Designing a nanobody against a Collinsella SCP-2 sterol transfer family protein

The target is an SCP-2 sterol transfer family protein from Collinsella, or possibly one domain of it: MRELFDARAVLFQSEDEGESLCIECAATREGGLAVLQESDGPLTLWCFEESPHRIETEVAPEDMGALLVHFRADNAGMLPAMLRMRFTGHESGQRIRRMLRGLQVPYRVYENAPVR

The starting binder is a nanobody: QVQLQESGGGLVQAGGSLRLSCAASGTIVSSWYTGWYRQAPGKERELVAGINTRGSTYYADSVKGRFTISRDNAKNTVYLQMNSLKPEDTAVYYCAVQRRGSYPKYGENAYWGQGTQVTVSS

The two are predicted to dock like this:
């Protein structure tokens, strides 16, 4: 679960007319990267056919090499702040996935309702 | 070649009604999430109504109870019925389509129509 000293950054957050959206990224304890998008509200229900809704993008520690080289980062912990400088807005998760594809960095996407 | 053709805009008095149509070609419109957006001069484009592949609908608070989105699959067309129109409804109205999982409030649609002007005079 959430373990202590992972670096993290909020990429986008809004609350408007009963609709909430939060996108954040974090270095995982194991040295990978996670990008979490959570939303709740009538637009979420329409877009995803469930609300609340959660999307996670994960890069495993063994797949981080090209990403760290690209950012000239010594470790995953440096990435959240660097990503926040480049990836803001409601589509930051999609834009990060597009970057990962361009760098040929494998990643996994999980779509789940948030655990109650 | 997916194309969306809007029609039905025009000039109308406050309190009046208009029906906008978005006819699709090159695709089956019911396979898309379809939204009606509007943009008034000097304002950002906003989503006012949407209909998903299962027929569930979304409305912005500003139009709830006055606007109705619907789809006629036989005509491959999505409609926006606009009743009790107010001067603040004056805008260019666009239809647009997206797949499930795009968050469209901020404008990420795959295809857009050309827009049709709606002007509501007081």
């Amino acid at each position: 679960m959430r373990e202590l000293f992972d670096a993290r950054a909020v990429l986008f957050q809004s609350e408007d007319e009963g609709e909430s959206l939060c996108i954040e990224c974090a270095a995982t304890r194991e040295g990978g990267l996670a990008v979490l998008q959570e939303s709740d509200g009538p637009l979420t229900l329409w877009c995803f056919e469930e609300s609340p809704h959660r999307i996670e993008t994960e890069v495993a520690p063994e797949d981080m090499g090209a990403l760290l080289v690209h950012f000239r980062a010594d470790n995953a912990g440096m990435l959240p702040a660097m990503l926040r400088m480049r990836f803001t807005g409601h589509e930051s998760g999609q834009r990060i996935r597009r970057m990962l594809r361009g760098l040929q960095v494998p990643y996994r996407v999980y779509e789940n309702a948030p655990v109650r | 070649q997916v194309q969306l053709q809007e029609s039905g805009g025009g000039l109308v008095q406050a309190g009046g009604s208009l029906r906008l149509s978005c006819a699709a070609s090159g695709t089956i419109v019911s396979s898309w999430y379809t939204g009606w957006y509007r943009q008034a001069p000097g304002k950002e484009r906003e989503l006012v109504a949407g209909i998903n592949t299962r027929g569930s609908t979304y409305y912005a608070d500003s139009v709830k109870g006055r606007f109705t989105i619907s789809r006629d699959n036989a005509k491959n067309t999505v409609y926006l019925q606009m009743n009790s129109l107010k001067p603040e409804d004056t805008a260019v109205y666009y239809c647009a389509v997206q797949r499930r999982g795009s968050y469209p409030k901020y404008g990420e649609n795959a295809y857009w129509g050309q827009g049709t002007q709606v002007t509501v005079s007081s």

Residues are numbered sequentially along each chain, not by an antibody scheme. The target site includes a largely hydrophobic helical patch (Leu43, Trp46, Cys47 and Phe48), strand residues such as Phe12 and Leu21, and several acids, among them Asp16, Glu19, Glu49 and Glu91. The binder's CDR1 and CDR2 loops meet the patch around Trp46, while CDR3 spans the patch, the strands and the area around Glu91.

Every structure and every effect on binding described here comes from computation rather than experiment. Each mutant is built on the working design, the best binder so far, and compared with it.

1. Does serine in place of the binder's Glu108 improve or worsen binding? Prediction: Neither; it looks neutral. This CDR3 glutamate lies against the target's Glu91, putting two negative charges close together. Serine keeps the contact without the charge, and binder Tyr33 gains a hydrogen bond to the backbone of target Cys47. The apparent repulsion seems to cost little, and Glu108 stays.

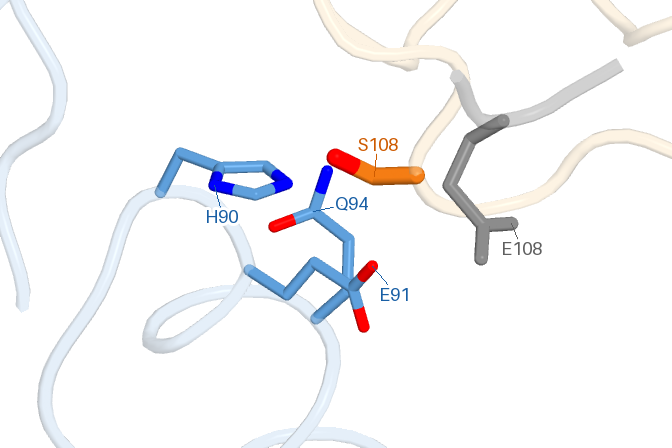
Serine (new, orange) in place of Glu108 (old, gray), with target His90, Glu91 and Gln94 in blue. Throughout, dashed lines are the polar contacts of just the one model drawn; only those that persist from model to model count as bonds in the text.

2. Is histidine in place of the binder's Glu108 worth trying? Prediction: Not for binding; little change is expected. Histidine turns the like-charge pairing into a hydrogen bond with target Glu91 and also reaches target Gln94. Contacts that look more complementary need not bring a net gain, and the replacement is set aside.

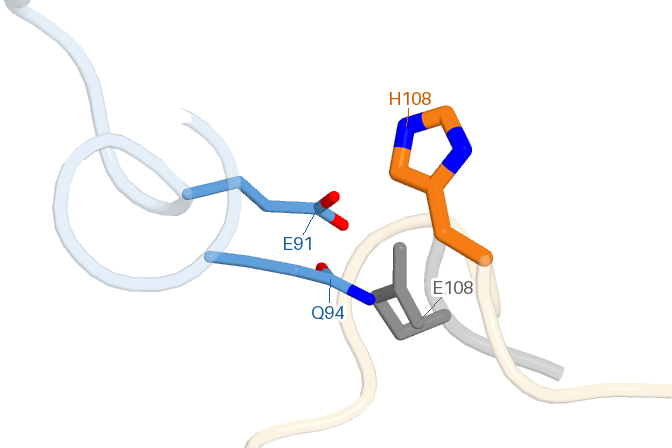
Histidine in place of Glu108, with the old binder laid onto the new pose, beside target Glu91 and Gln94.

3. Would threonines in place of the binder's Asn52 and Ser102 tighten or loosen its grip? Prediction: Tighten it. In CDR2, Thr52 rests against target Trp46 as asparagine does. In CDR3, Ser102 grazes target Cys47, whereas Thr102 brushes Phe48 too. Binder Tyr33 also gains a hydrogen bond to the Cys47 backbone. Threonine's methyl group may suit this hydrophobic patch, but neither replacement is tested alone. Both enter the working design.

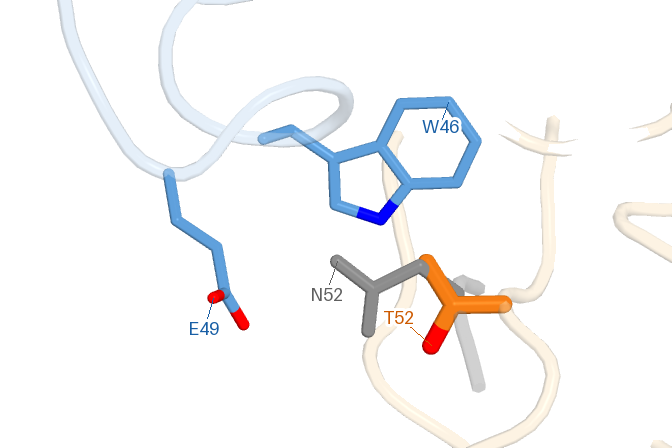
Threonine in place of Asn52, with target Trp46 and Glu49.

4. Do aspartate in place of Tyr33 and valine in place of Asn109 reduce the binder's affinity? Prediction: Yes, greatly. In the working design, Tyr33 in CDR1 touches target Cys47 and bonds to its backbone, while Asn109 in CDR3 hydrogen-bonds to target Gln94. The mutant cannot be placed reliably, so its contacts are unknown. Another negative charge may be unwelcome at this acidic site, but valine could contribute too. Neither is kept.

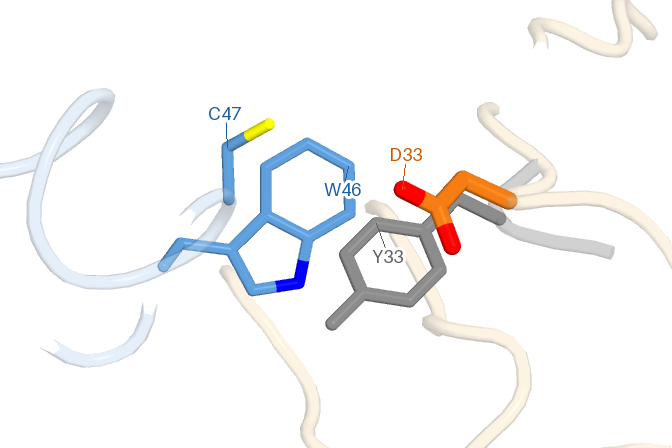
Aspartate in place of Tyr33, with target Trp46 and Cys47.

5. Would asparagine in place of Tyr33 hurt the binder's grip? Prediction: No, binding should hold steady. The smaller side chain only skims target Cys47, without tyrosine's hydrogen bond. Binder Arg100 also loses its bond to the backbone of target Phe48, and binder Tyr103 loses contact with target Leu43. The ring at position 33 appears dispensable here, but with no gain, Tyr33 stays.

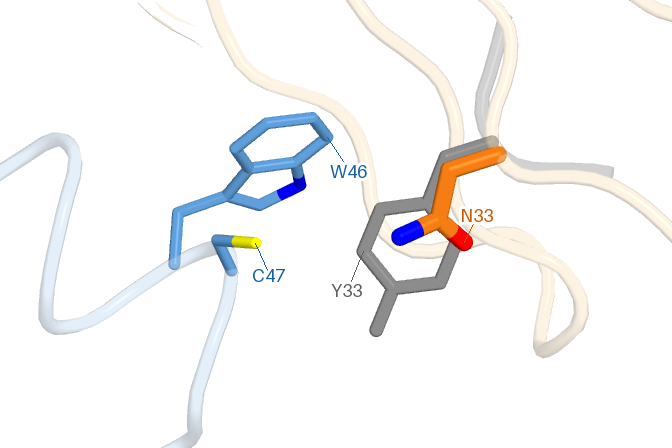
Asparagine in place of Tyr33, with target Trp46 and Cys47.

6. Do isoleucine in place of the binder's Val29 and asparagine in place of its Tyr33 improve or worsen binding? Prediction: They worsen it sharply. Val29, in CDR1, has no lasting target contact, Tyr33 meets target Cys47, and the mutant yields no trustworthy bound structure. Since asparagine alone looks neutral, the trouble seems to be isoleucine or the combination, perhaps through a change in loop shape. The pair is discarded.

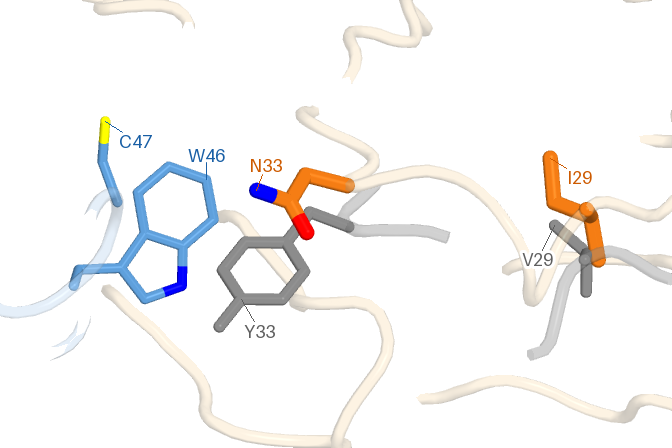
Asparagine in place of Tyr33 and isoleucine in place of Val29, with target Trp46 and Cys47.

7. Is it worth putting lysine in place of the binder's Tyr103 and phenylalanine in place of its Pro104? Prediction: Probably not; binding is expected to fall steeply. In CDR3, Tyr103 hydrogen-bonds to target Glu19 and nestles against Leu21, Ser39, Leu43 and Phe48. Pro104 sits on target Leu43, Trp46 and Cys47. The mutant's placement is uncertain. Lysine may be a poor substitute for a broad ring despite the nearby acid, or phenylalanine may not fit. Neither is carried forward.

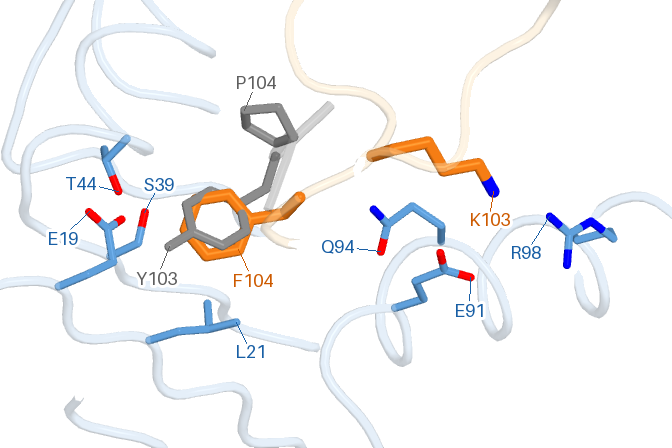
Phenylalanine in place of Pro104 and lysine in place of Tyr103, with target residues including Glu19, Leu21, Ser39 and Glu91.

8. Would glycine in place of the binder's Asn109 tighten or loosen the grip? Prediction: Neither, likely. Asparagine lies against target Gln94 and hydrogen-bonds to it, while glycine hardly reaches it. That bond apparently adds little, as often happens when water can satisfy the same polar groups. The working design keeps Asn109.

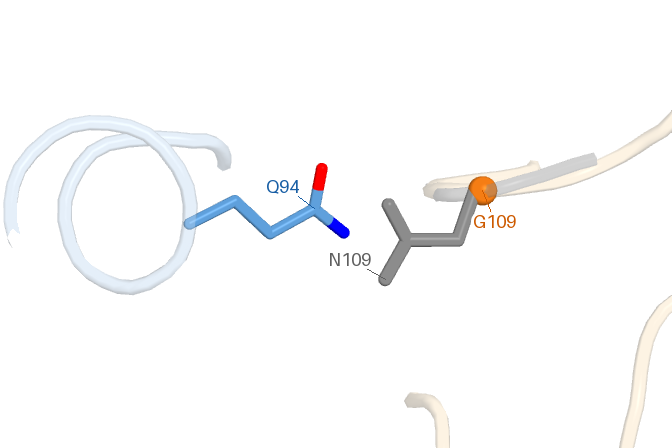
Glycine in place of Asn109, with target Gln94.

9. Does alanine in place of Lys105 reduce the binder's affinity? Prediction: Yes, by a wide margin. This CDR3 lysine forms a salt bridge with target Asp16 and leans on target Leu43. Alanine holds neither contact, and the binder shifts. Its framework Leu47 moves from target Leu43 to Trp46, and its Tyr33 and Ser56 lose hydrogen bonds to the helical patch. Lysine's length, charge or both probably help seat the binder, and it is retained.

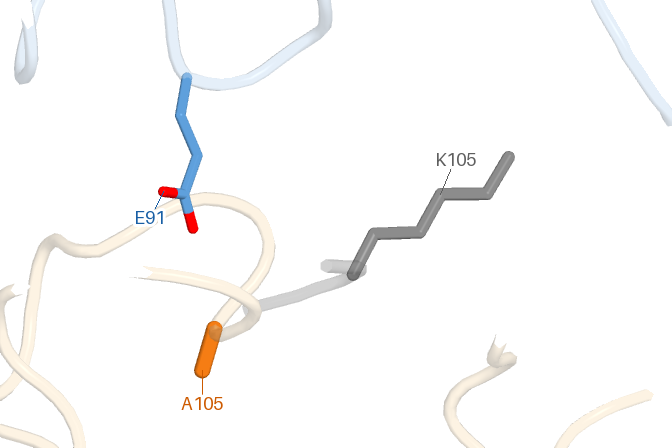
Alanine in place of Lys105, with the old binder laid onto the new pose, and target Glu91.

10. Would methionine in place of Pro104 hurt the binder's grip? Prediction: No, it should improve it. Methionine keeps proline's contacts with target Trp46 and Cys47 but gives up Leu43, and binder Tyr33 and Arg100 lose their hydrogen bonds to the target backbone. These losses do not explain the gain. A flexible hydrophobic side chain may fit the patch better, or removing proline may relax the loop. Met104 joins the working design.

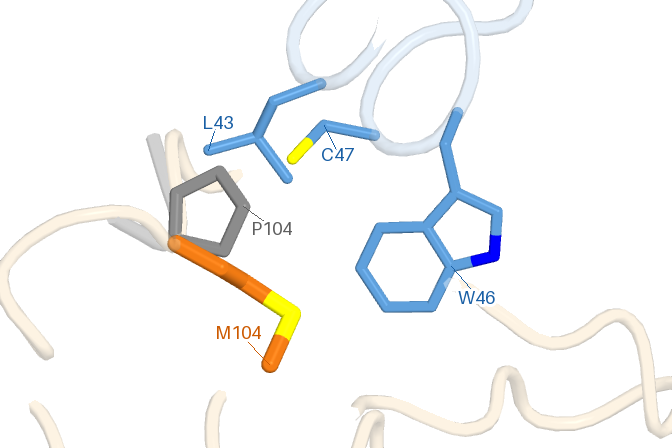
Methionine in place of Pro104, with target Leu43, Trp46 and Cys47.

11. Do asparagine in place of the binder's Tyr103 and serine in place of its Lys105 improve or worsen binding? Prediction: They make it much worse. Tyr103 spans the target's strands and helical patch, while Lys105 now touches target Leu43 without the salt bridge. No dependable arrangement emerges for the mutant. Short polar side chains probably leave hydrophobic surface uncovered, though their effects cannot be separated. Both are dropped.

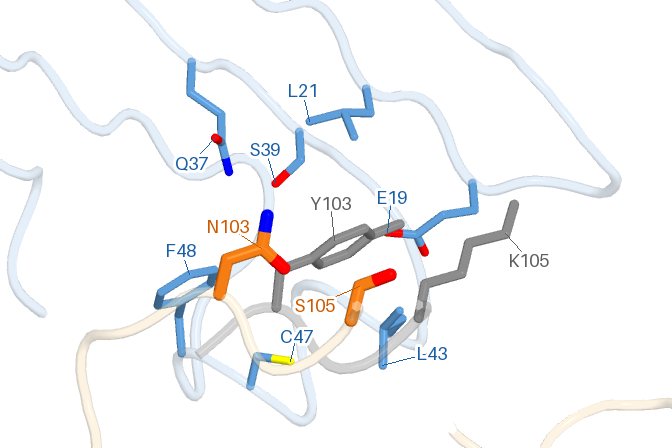
Asparagine in place of Tyr103 and serine in place of Lys105, with target residues including Glu19, Leu21, Leu43 and Phe48.

12. Is threonine in place of the binder's Ile28 worthwhile? Prediction: Not for binding, which should stay about the same. Neither side chain makes a consistent target contact from this CDR1 position, which may be why added polarity matters so little. The working design is unchanged.

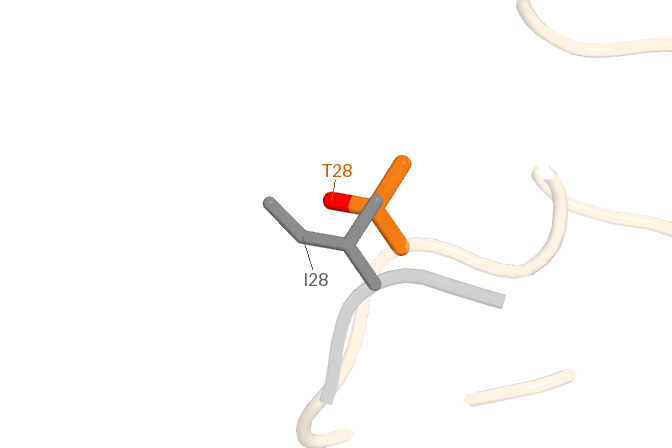
Threonine in place of Ile28, with no target residue near enough to be drawn.

13. Would glutamate in place of the binder's Thr57 and proline in place of its Tyr103 tighten or loosen the grip? Prediction: Loosen it severely. Thr57 in CDR2 only brushes target Trp46, whereas Tyr103 is extensively engaged around target Glu19 and Leu21. The mutant's structure is too uncertain to read for contacts. Proline removes the aromatic ring and constrains the backbone, a plausible cause, though the added acid may also matter. Neither is adopted.

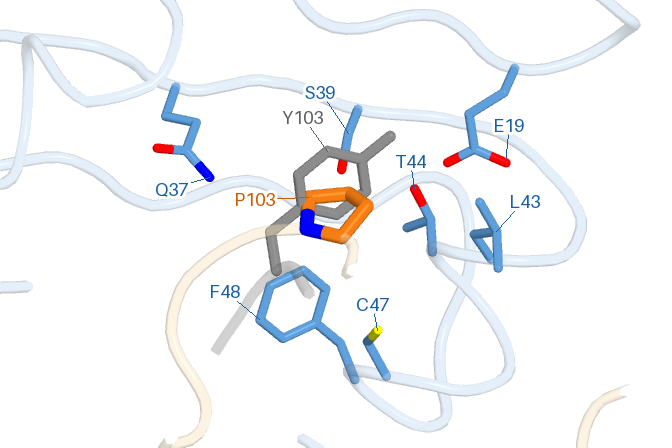
Proline in place of Tyr103, with target residues including Glu19, Ser39, Leu43 and Phe48.

14. Does aspartate in place of Glu108 reduce the binder's affinity? Prediction: No, it raises it. In the working design, Glu108 now hydrogen-bonds to target His90 and the backbone of target Glu91. Aspartate keeps the His90 bond and still touches Glu91, but loses the backbone bond and brings the two negative charges close. The shorter side chain may sit more comfortably, though the contacts do not show why. Asp108 is carried forward.

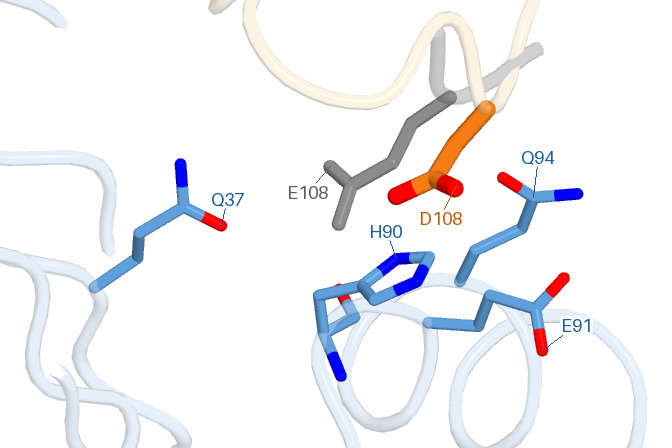
Aspartate in place of Glu108, with target Gln37, His90, Glu91 and Gln94.

15. Would glutamines in place of Ser56 and Tyr103 hurt the binder's grip? Prediction: Yes, they should weaken it greatly. In CDR2, Gln56 preserves serine's backbone hydrogen bond to target Trp46. Gln103, however, retains only target Leu21 among tyrosine's partners. Elsewhere, binder Arg100 switches its salt bridge from target Glu49 to Glu111 and meets Phe48, and binder Tyr33 regains its bond to target Cys47. Losing the ring is the likelier cause, though it is not isolated. Neither glutamine is kept.

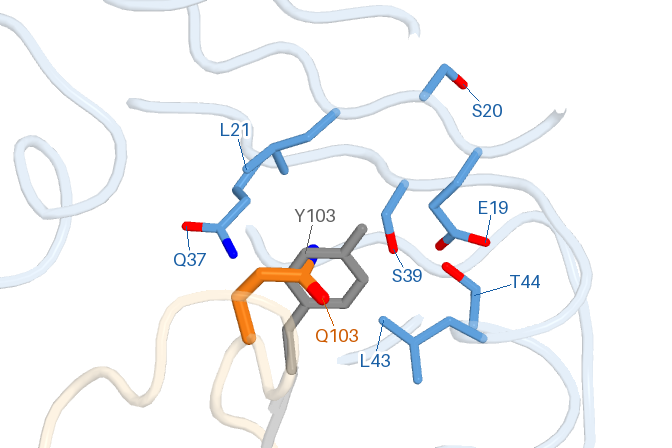
Glutamine in place of Tyr103, with target residues including Glu19, Leu21, Ser39 and Leu43.

16. Do serine in place of the binder's Thr102 and phenylalanine in place of its Tyr103 improve or worsen binding? Prediction: They worsen it. Serine grazes target Cys47 and Phe48 as threonine does. Phenylalanine keeps tyrosine's packing but lacks the hydroxyl, and the hydrogen bond to target Glu19 disappears. The retained ring may explain why this loss is smaller than in the other Tyr103 mutants. Either the missing bond or the return to serine could account for the drop, and the working design stands.

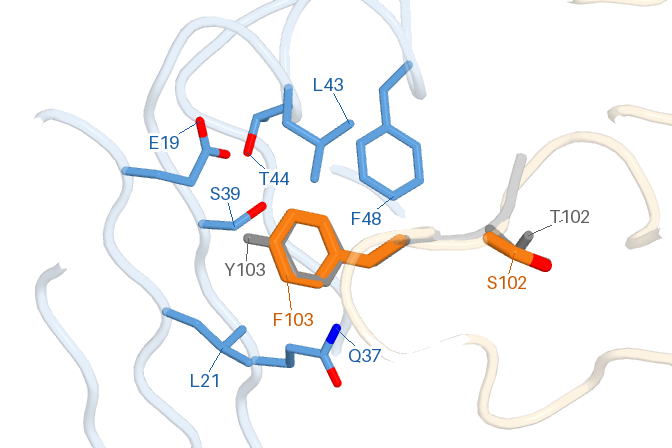
Phenylalanine in place of Tyr103 and serine in place of Thr102, with target residues including Glu19, Leu21, Leu43 and Phe48.

The best design carries Thr52, Thr102, Met104 and Asp108, and is predicted to bind far better than the starting nanobody, with a confidently modelled interface: QVQLQESGGGLVQAGGSLRLSCAASGTIVSSWYTGWYRQAPGKERELVAGITTRGSTYYADSVKGRFTISRDNAKNTVYLQMNSLKPEDTAVYYCAVQRRGTYMKYGDNAYWGQGTQVTVSS

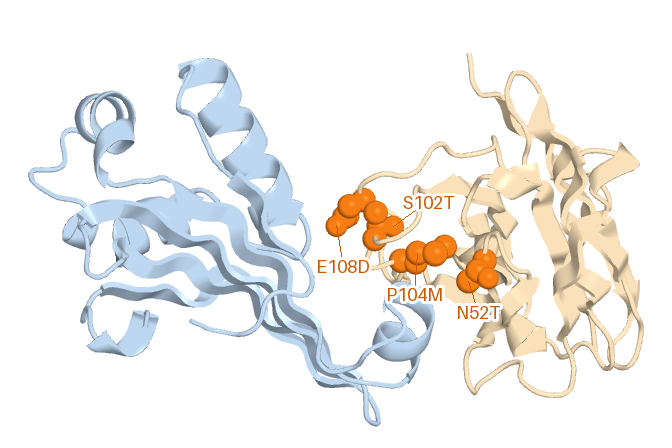
The whole final complex, with the target pale blue, the binder pale orange and the side chains that differ from the start as orange spheres.

For this target, the predictions favor a binder whose CDR3 covers both the helical patch and the neighboring strands. Tyrosine suits binder position 103, with a ring for target Leu21, Leu43 and Phe48 and a hydroxyl for Glu19. Every mutant lacking it fares worse, although each carries a second replacement. Beside it, methionine is favored over proline at 104, against target Trp46 and Cys47. Lysine is strongly favored over alanine at 105, where its contact with target Leu43 persists even after its salt bridge is gone.

Around that core, the predictions favor threonines at binder positions 52 and 102, taken together, and the short acid aspartate at 108, next to target His90. In the final model, binder Tyr58 also covers target Leu43 and Trp46, binder Tyr106 meets target Phe12 and His90, and binder Arg100 pairs with target Glu49, though no mutant tests these three.

Binder positions 28, 33 and 109 each tolerate the single replacement tried there. The predictions argue against giving up Tyr103, trimming Lys105, and combining Asp33 with Val109 or Ile29 with Asn33. They also caution against judging a replacement by one contact, since neither removing a like charge nor adding a hydrogen bond at target Glu91 is enough to improve computed binding.